Target: transcription antitermination protein NusB from a Xanthomonadales bacterium.

Target sequence: MTAKTVTGYEARSRARRRALQALYQWRLNTRAMAEIIAEFLEEQDFSNVDSEFFSDLCNGVIDRQKDLDEQLQIHIDRPIGRLDVMERVILQIGLLELVTFPQTPARVIIDECVDLAHRFGADQGHAFINGVLDKVARTLRKSEALPGNSSAN

Starting minibinder sequence: MLTEEEKEELREAFRKITMVQLAILSVLHDEKLEARRRGEKERARPLEEANERVKRIMRATEKIQLELTG

Backbone model:
């Protein structure tokens, strides 16, 4: 008996917050991501969270970690391993979505990651996140207009 | 020197601490946004300061966890 997965903008926004939390746990522990995902799904209220999207984000970052870091490193002026853990994970989620979820507009992805940075990131990390992901999106999503790139609206 | 059993007990404790810290950060952020939406700068400022303090504590906890159970 499997309940229908909730989806939609808010359900996905909540999924991103959960994925960030799970990935942060994964960075700090030697546990398999599958165990962390199972724990989250069992112990937290996912009734208004897109649980499939949550799992896809967690597994996607783990599975593609090296490639994601290599692409991000092109746009970062210091070793990615020396970034704040939370900011590194946020960037990984953002790049993963830009590559593997083409139906989600780049503007939405960047805005959601900036919100994660406001919630969980270091001082002024949101500006850093925005700058890096904007550069990445201009390369990966060339056909999209990206309003708000330092346009100060 | 910690045994493997002691390390596992610490990992469980840190997992719980981390989840509480992340929940607190999310609540502080939501309350800060609500205060700003209502124009209540005097409430928003302490919430921002609290948020930054919890982030600093979380980073210290992170370092300790990695040293003890890594």
């Amino acid at each position: 008996m499997t309940a229908k997965t909730v989806t939609g903008y808010e359900a996905r926004s909540r999924a991103r917050r959960r994925a960030l939390q799970a990935l942060y746990q994964w960075r700090l522990n030697t546990r398999a991501m599958a165990e962390i995902i199972a724990e989250f799904l069992e112990e937290q209220d996912f009734s208004n969270v897109d649980s499939e999207f949550f799992s896809d984000l967690c597994n996607g970052v783990i599975d593609r970690q090296k490639d994601l870091d290599e692409q991000l490193q092109i746009h970062i002026d210091r070793p990615i391993g020396r970034l704040d853990v939370m900011e590194r994970v946020i960037l990984q989620i953002g790049l993963l979505e830009l590559v593997t979820f083409p139906q989600t507009p780049a503007r939405v992805i960047i805005d959601e990651c900036v919100d994660l940075a406001h919630r969980f990131g270091a001082d002024q990390g949101h500006a850093f996140i925005n700058g890096v992901l904007d550069k990445v999106a201009r390369t990966l999503r060339k056909s999209e207009a990206l309003p708000g790139n330092s346009s100060a609206n | 020197m910690l045994t493997e059993e002691e390390k596992e007990e610490l990992r469980e404790a840190f997992r719980k601490i981390t989840m509480v810290q992340l929940a607190i950060l999310s609540v502080l952020h939501d309350e800060k946004l609500e205060a700003r939406r209502r124009g209540e700068k005097e409430r928003a400022r302490p919430l921002e300061e609290a948020n930054e303090r919890v982030k600093r504590i979380m980073r210290a906890t992170e370092k300790i966890q990695l040293e003890l159970t890594g």

All structures and outcomes described here came from computational predictions assessed at the binding interface, not from measurements.

The first candidate, M19L/L25V/S26T, came out behind the starting design in the prediction. On the binder's first helix, Met19 had rested against target Gln25 and Phe40, whereas leucine reached only Gln25. Binder Val25 still met target Phe120, but Thr26 only grazed that ring and gave up the serine's hydrogen bond to target Arg119. Either loss could have contributed.

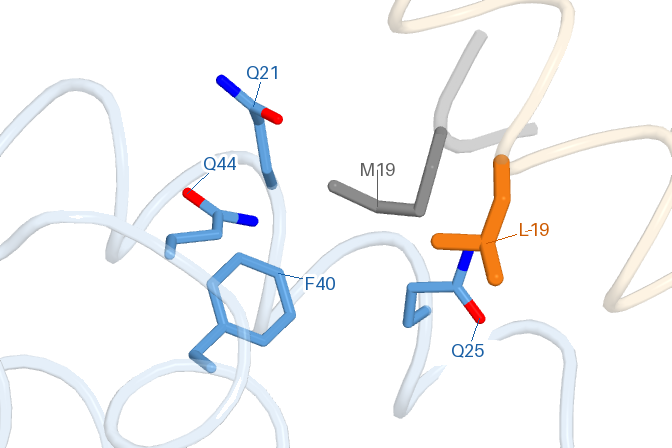
M19L beside target Gln25 and Phe40, with the old side chain in gray, the new one in orange and target residues in blue. Dashes in these pictures mark polar contacts in a single prediction; some don't hold up in repeat predictions, and the text doesn't count them.

L22I/Q65N also fell behind the starting design. Binder Ile22 kept the leucine's contacts with target Gln21 and Phe120 and added Tyr24 and Met86. On the binder's second helix, however, the shorter Asn65 lost the hydrogen bond to the backbone of target Leu28, and binder Ser26 let go of target Arg119 and Phe120. These losses may have outweighed the wider packing.

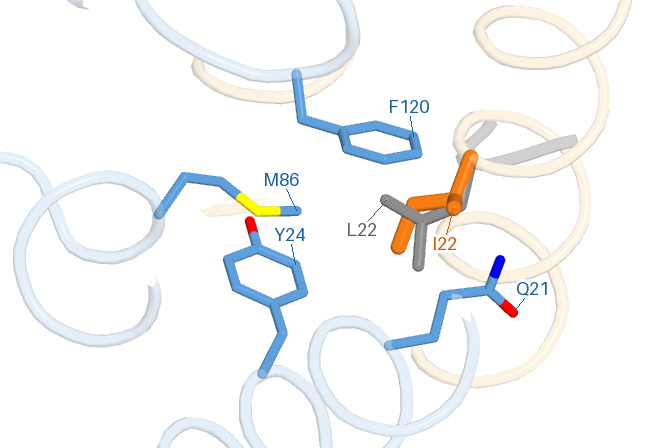
L22I among target Gln21, Tyr24, Met86 and Phe120.

The single mutation N51Q came out ahead in the prediction and became the incumbent. Asn51, on the binder's second helix, had scarcely reached target His118 and Arg119. Glutamine carries the same amide one methylene further out, and it hydrogen-bonded to the backbone of both. Binder Ser26 also gained a backbone hydrogen bond with target Arg119. The extra reach probably explained the gain.

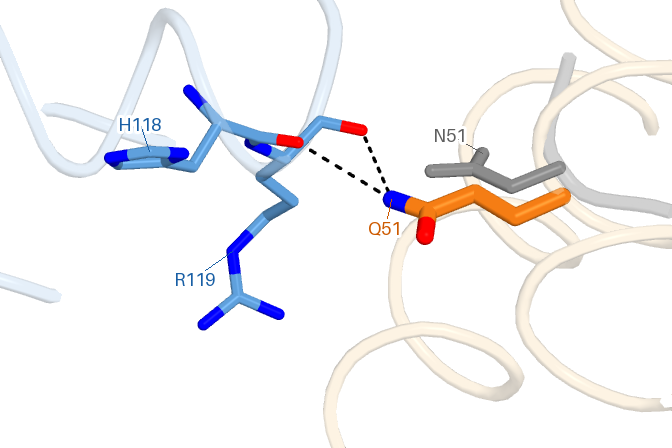
N51Q next to target His118 and Arg119.

With R15N/M19L/Q51N, the prediction put the candidate behind the incumbent. Arg15, on the binder's first helix, had formed a salt bridge with target Glu39 and a backbone hydrogen bond with Gln25. Asparagine lost both, instead touching target Gln25 and bonding to Asn29. Binder Leu19 preserved the methionine's contacts this time. Reverting to Asn51 removed the newly won bonds to the target backbone, a likely part of the cost.

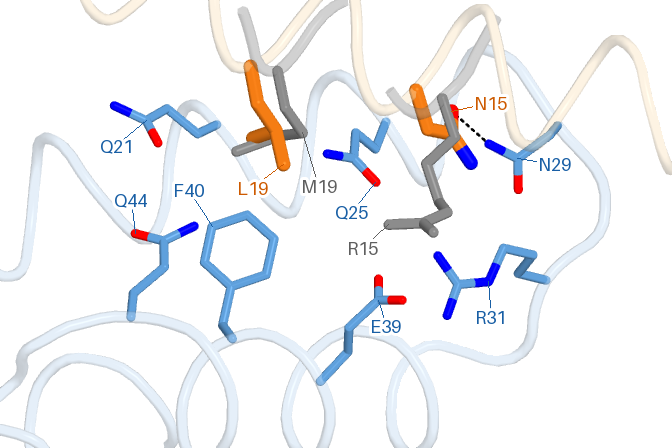
R15N and M19L near target Gln25, Asn29, Glu39 and Phe40.

R15K/T18S/K55E trailed the incumbent. Binder Lys15 retained the salt bridge to target Glu39, but Ser18, lacking threonine's methyl group, made only glancing contact with target Tyr24 and Gln25. On the second helix, binder Lys55 had hydrogen-bonded to the backbone of target His118 and Gly121. Glutamate cannot donate such bonds, and it brought a negative charge near target Asp123. That made it a plausible culprit, though it was not tested alone.

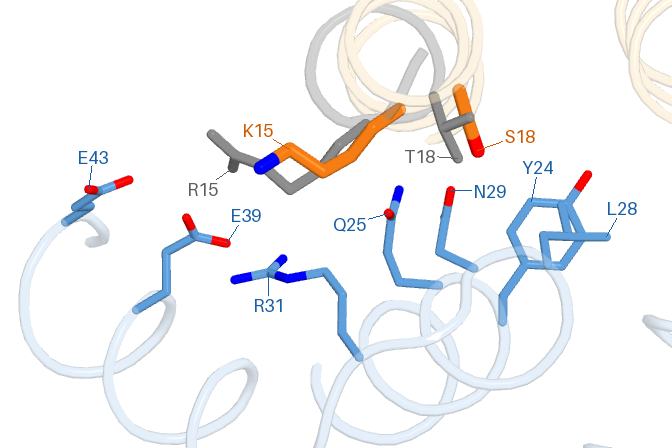
R15K and T18S with target Tyr24, Gln25, Arg31 and Glu39.

M19E/L22F/E48D came out ahead, and all three mutations joined N51Q in the incumbent. Binder Phe22 lay against target Tyr24 and Met86 as well as the leucine's partners, Gln21 and Phe120. Isoleucine had reached the same residues in a losing candidate, so any benefit may have depended on how the larger, flat ring filled this mostly nonpolar patch. The other changes offered no obvious help: binder Glu19 gave up the methionine's packing and sat near the like charge of target Glu43, while position 48 made no stable target contact before or after. Binder Ser26 also lost its hydrogen bonds with target Arg119.

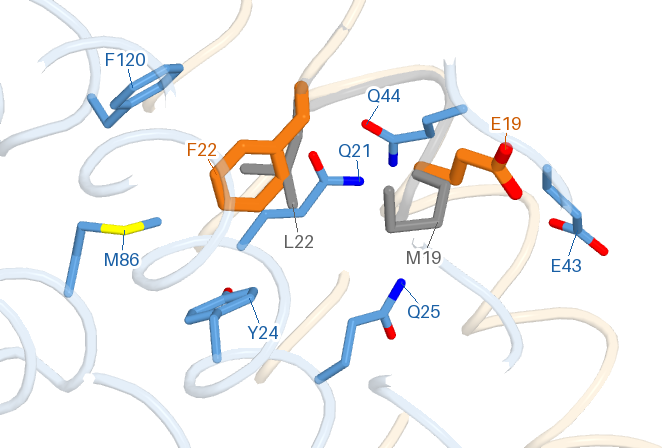
L22F and M19E among target Gln21, Tyr24, Glu43, Met86 and Phe120.

The prediction placed F22T/H29F/Q65H far behind the incumbent. The small, polar Thr22 of the binder still touched target Gln21 and Phe120 but no longer Tyr24 or Met86, and binder Met58 shifted from target Tyr24 to Met86. Binder Phe29 preserved the packing against target His118 and Arg119, and binder His65 kept the bond to the backbone of target Leu28. Removing the ring at position 22 was therefore the likeliest cause.

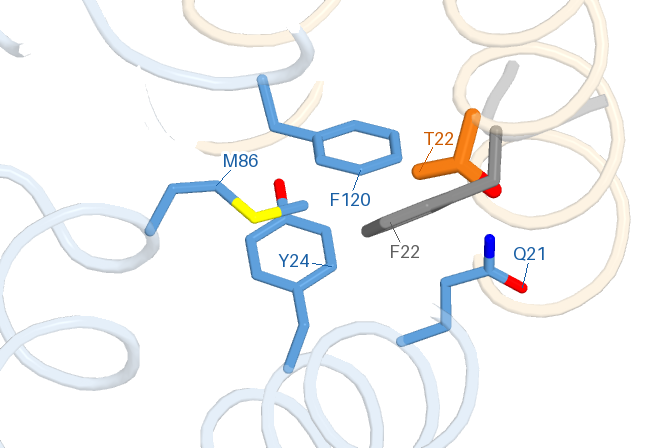
F22T facing target Gln21, Tyr24, Met86 and Phe120.

R15Q alone came out about level, and the incumbent stayed. Binder Arg15 had paired with target Glu39 while lying close to the positive charge of target Arg31. Neutral glutamine hydrogen-bonded to both. Giving up the salt bridge may have been balanced by these bonds and by relief from the repulsion.

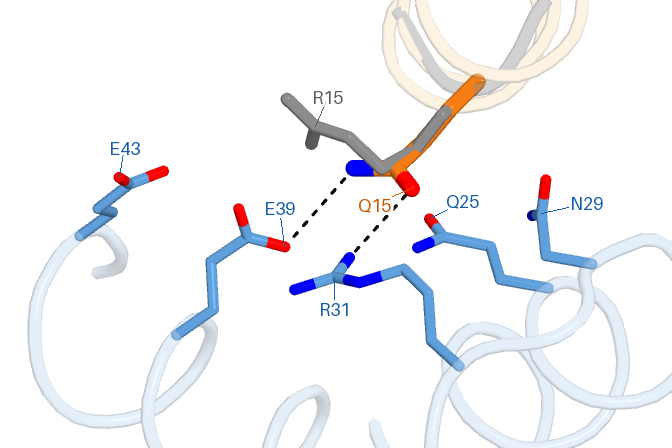
R15Q beside target Gln25, Arg31 and Glu39.

E19F made no appreciable difference in the prediction and was not kept. Phenylalanine removed the binder's negative charge near target Glu43 and leaned on target Gln44. The exchange looked favorable chemically, so the tie suggested that neither the repulsion nor the new contact counted for much.

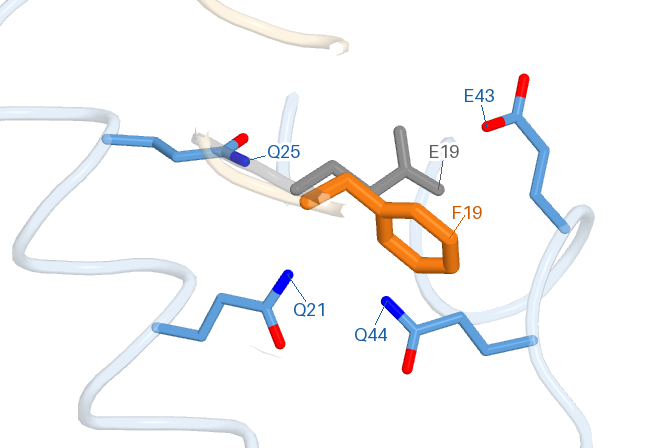
E19F near target Glu43 and Gln44.

A13V/R15Y moved ahead in the prediction, and both mutations were carried forward. Binder Tyr15 kept the backbone hydrogen bond with target Gln25, lay against Gln25, Arg31 and Glu39, and hydrogen-bonded to Glu39. Binder Glu12 also gained a salt bridge to target Arg31. An uncharged ring with a polar tip seemed well suited to a site bearing both charges. Position 13 had no lasting target contact with either side chain, although an indirect contribution from valine could not be excluded.

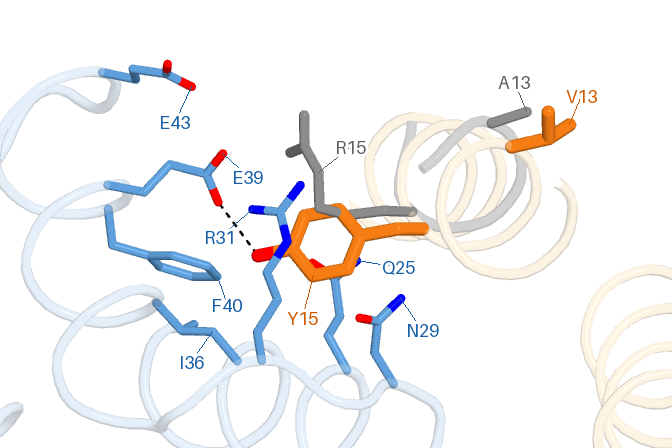
R15Y and A13V, with target Gln25, Arg31, Ile36 and Glu39.

Y15H/L25I ran about even with the new incumbent and did not replace it. Binder His15 packed less widely than tyrosine but hydrogen-bonded to target Gln25, Arg31 and Glu39, while binder Ile25 stayed against target Phe120. The salt bridge from binder Glu12 disappeared. The added polar bonds may have made up for that loss and for the smaller ring.

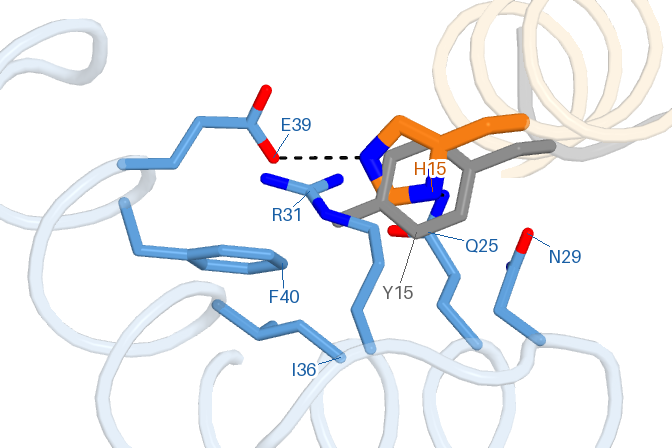
Y15H beside target Gln25, Arg31 and Glu39.

For E8A/E19K/L25D the prediction was roughly a draw, leaving the incumbent in place. Binder Lys19 turned repulsion from target Glu39 and Glu43 into salt bridges with both. Binder Asp25 paired with target Arg119 while still touching Phe120, but binder Asp30 lost its own bridge to that arginine. Binder Ala8 could not make the glutamate's hydrogen bond to target Thr30, and binder Arg11 lost touch with that threonine too. Gains and losses apparently cancelled.

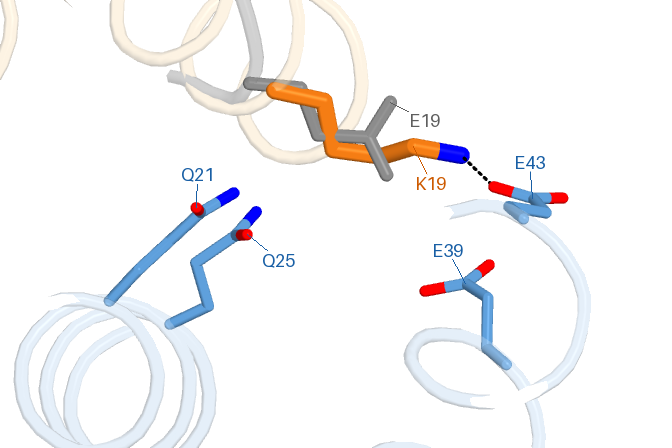
E19K facing target Glu39 and Glu43.

Y15I/K55F came out behind. Binder Ile15 held on to target Gln25 but lost the tyrosine's contacts with Arg31 and Glu39. Binder Phe55 spread over target Arg119, Phe120, Gly121 and Ala122, yet could not replace the lysine's hydrogen bonds to the backbone. Both mutations put a purely nonpolar side chain where a hydrogen-bond donor had been, and either might have been responsible.

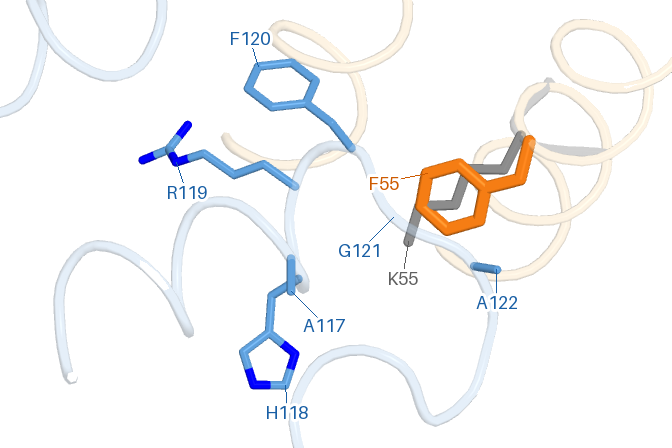
K55F against target His118, Arg119, Phe120, Gly121 and Ala122.

E12K/M58F/Q65N landed behind the incumbent in the prediction. Reversing the charge at binder position 12 broke the salt bridge to target Arg31, and binder Asn65 again fell short of bonding to the backbone of target Leu28. Binder Phe58 added target Met86 to the methionine's contact with Tyr24, while binder Tyr15 and Glu62 lost packing against target Glu39 and Leu28, respectively. Whatever the new ring offered, it seemed too little to cover the losses.

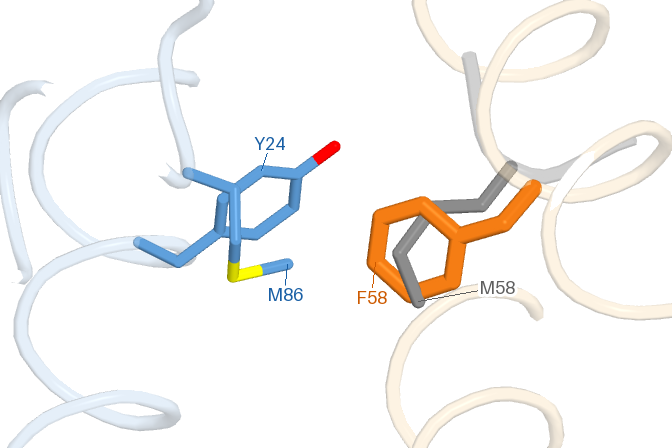
M58F next to target Tyr24 and Met86.

Y15W/R59G/K63R came out neither ahead nor behind and was set aside. Binder Trp15 lost the tyrosine's hold on target Glu39 but covered Asn29 and Ile36 along with Gln25 and Arg31. Binder Gly59 gave up the arginine's salt bridge to target Asp84 and its contact with Ala122, and position 63 remained without a steady partner. Either the broader ring compensated, or that bridge had mattered little.

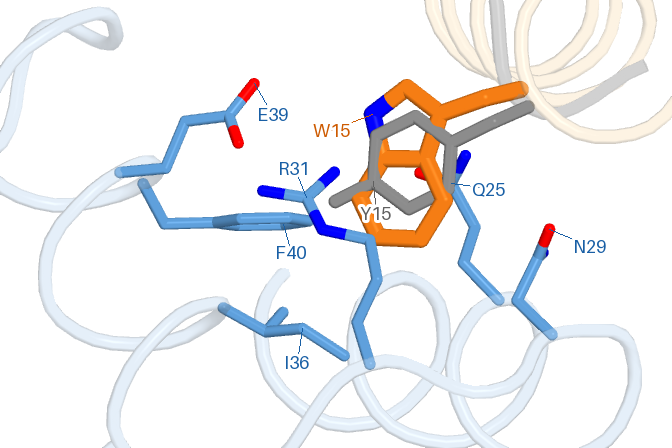
Y15W among target Gln25, Asn29, Arg31 and Ile36.

The prediction left E8N/E19Y/D30E about level with the incumbent, which was retained. Binder Tyr19 shed the glutamate's repulsion, settled against target Gln25, Phe40 and Gln44, and hydrogen-bonded to Gln44. Binder Glu30 preserved the salt bridge to target Arg119, whereas binder Asn8 lost the hydrogen bond to target Thr30. Once more, richer contacts at position 19 came with no net gain.

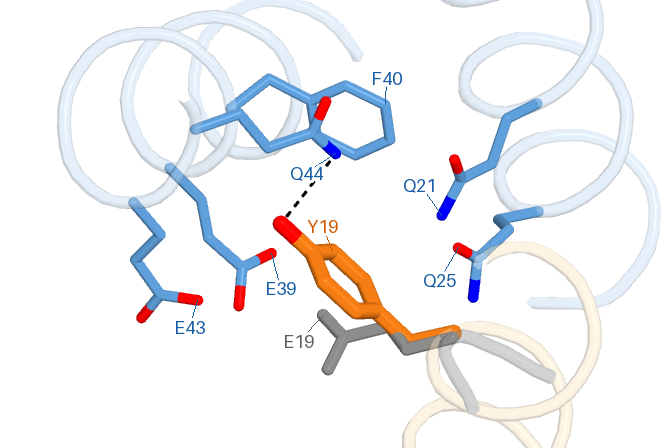
E19Y near target Gln25, Phe40 and Gln44.

The best design overall carried A13V/R15Y/M19E/L22F/E48D/N51Q. It came out far ahead of the starting design in the prediction, and its interface was modelled with confidence.

Final minibinder sequence: MLTEEEKEELREVFYKITEVQFAILSVLHDEKLEARRRGEKERARPLDEAQERVKRIMRATEKIQLELTG

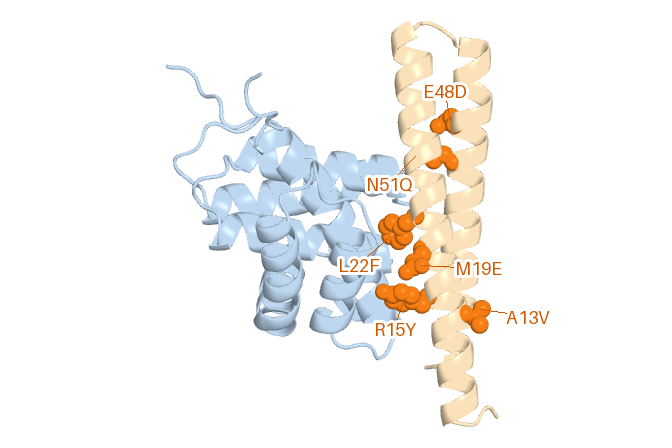
The final complex, with the target in pale blue, the binder in pale orange and the side chains that differ from the start as orange spheres.

On the binder's first helix, the predictions favored designs with phenylalanine at position 22, against target Gln21, Tyr24, Met86 and Phe120, and an uncharged ring capable of hydrogen bonding at position 15, beside target Gln25, Arg31 and Glu39. Tyrosine served there, and candidates with histidine or tryptophan kept pace. Both preferences were inferred from combined mutations. Binder position 19 accepted acidic, basic and aromatic side chains with little net effect.

On the second helix, the predictions favored long polar side chains that could bond to the target's backbone: binder Gln51 to target His118 and Arg119, binder Lys55 to target His118 and Gly121, and binder Gln65 to target Leu28. Only the benefit of Gln51 was isolated. Around these, the best design kept binder Thr18, Met58 and Glu62 against target Tyr24, and paired binder Glu12 and Asp30 with target Arg31 and Arg119, respectively.

The changes to avoid, judged mostly from candidates with several mutations, were a small polar residue at binder position 22, shortening glutamine to asparagine at 51 or 65, replacing Lys55 with a side chain unable to donate hydrogen bonds, and trading the ring at 15 for an aliphatic group. Extra nonpolar contact did not rescue any candidate that gave up the second helix's bonds to the target backbone.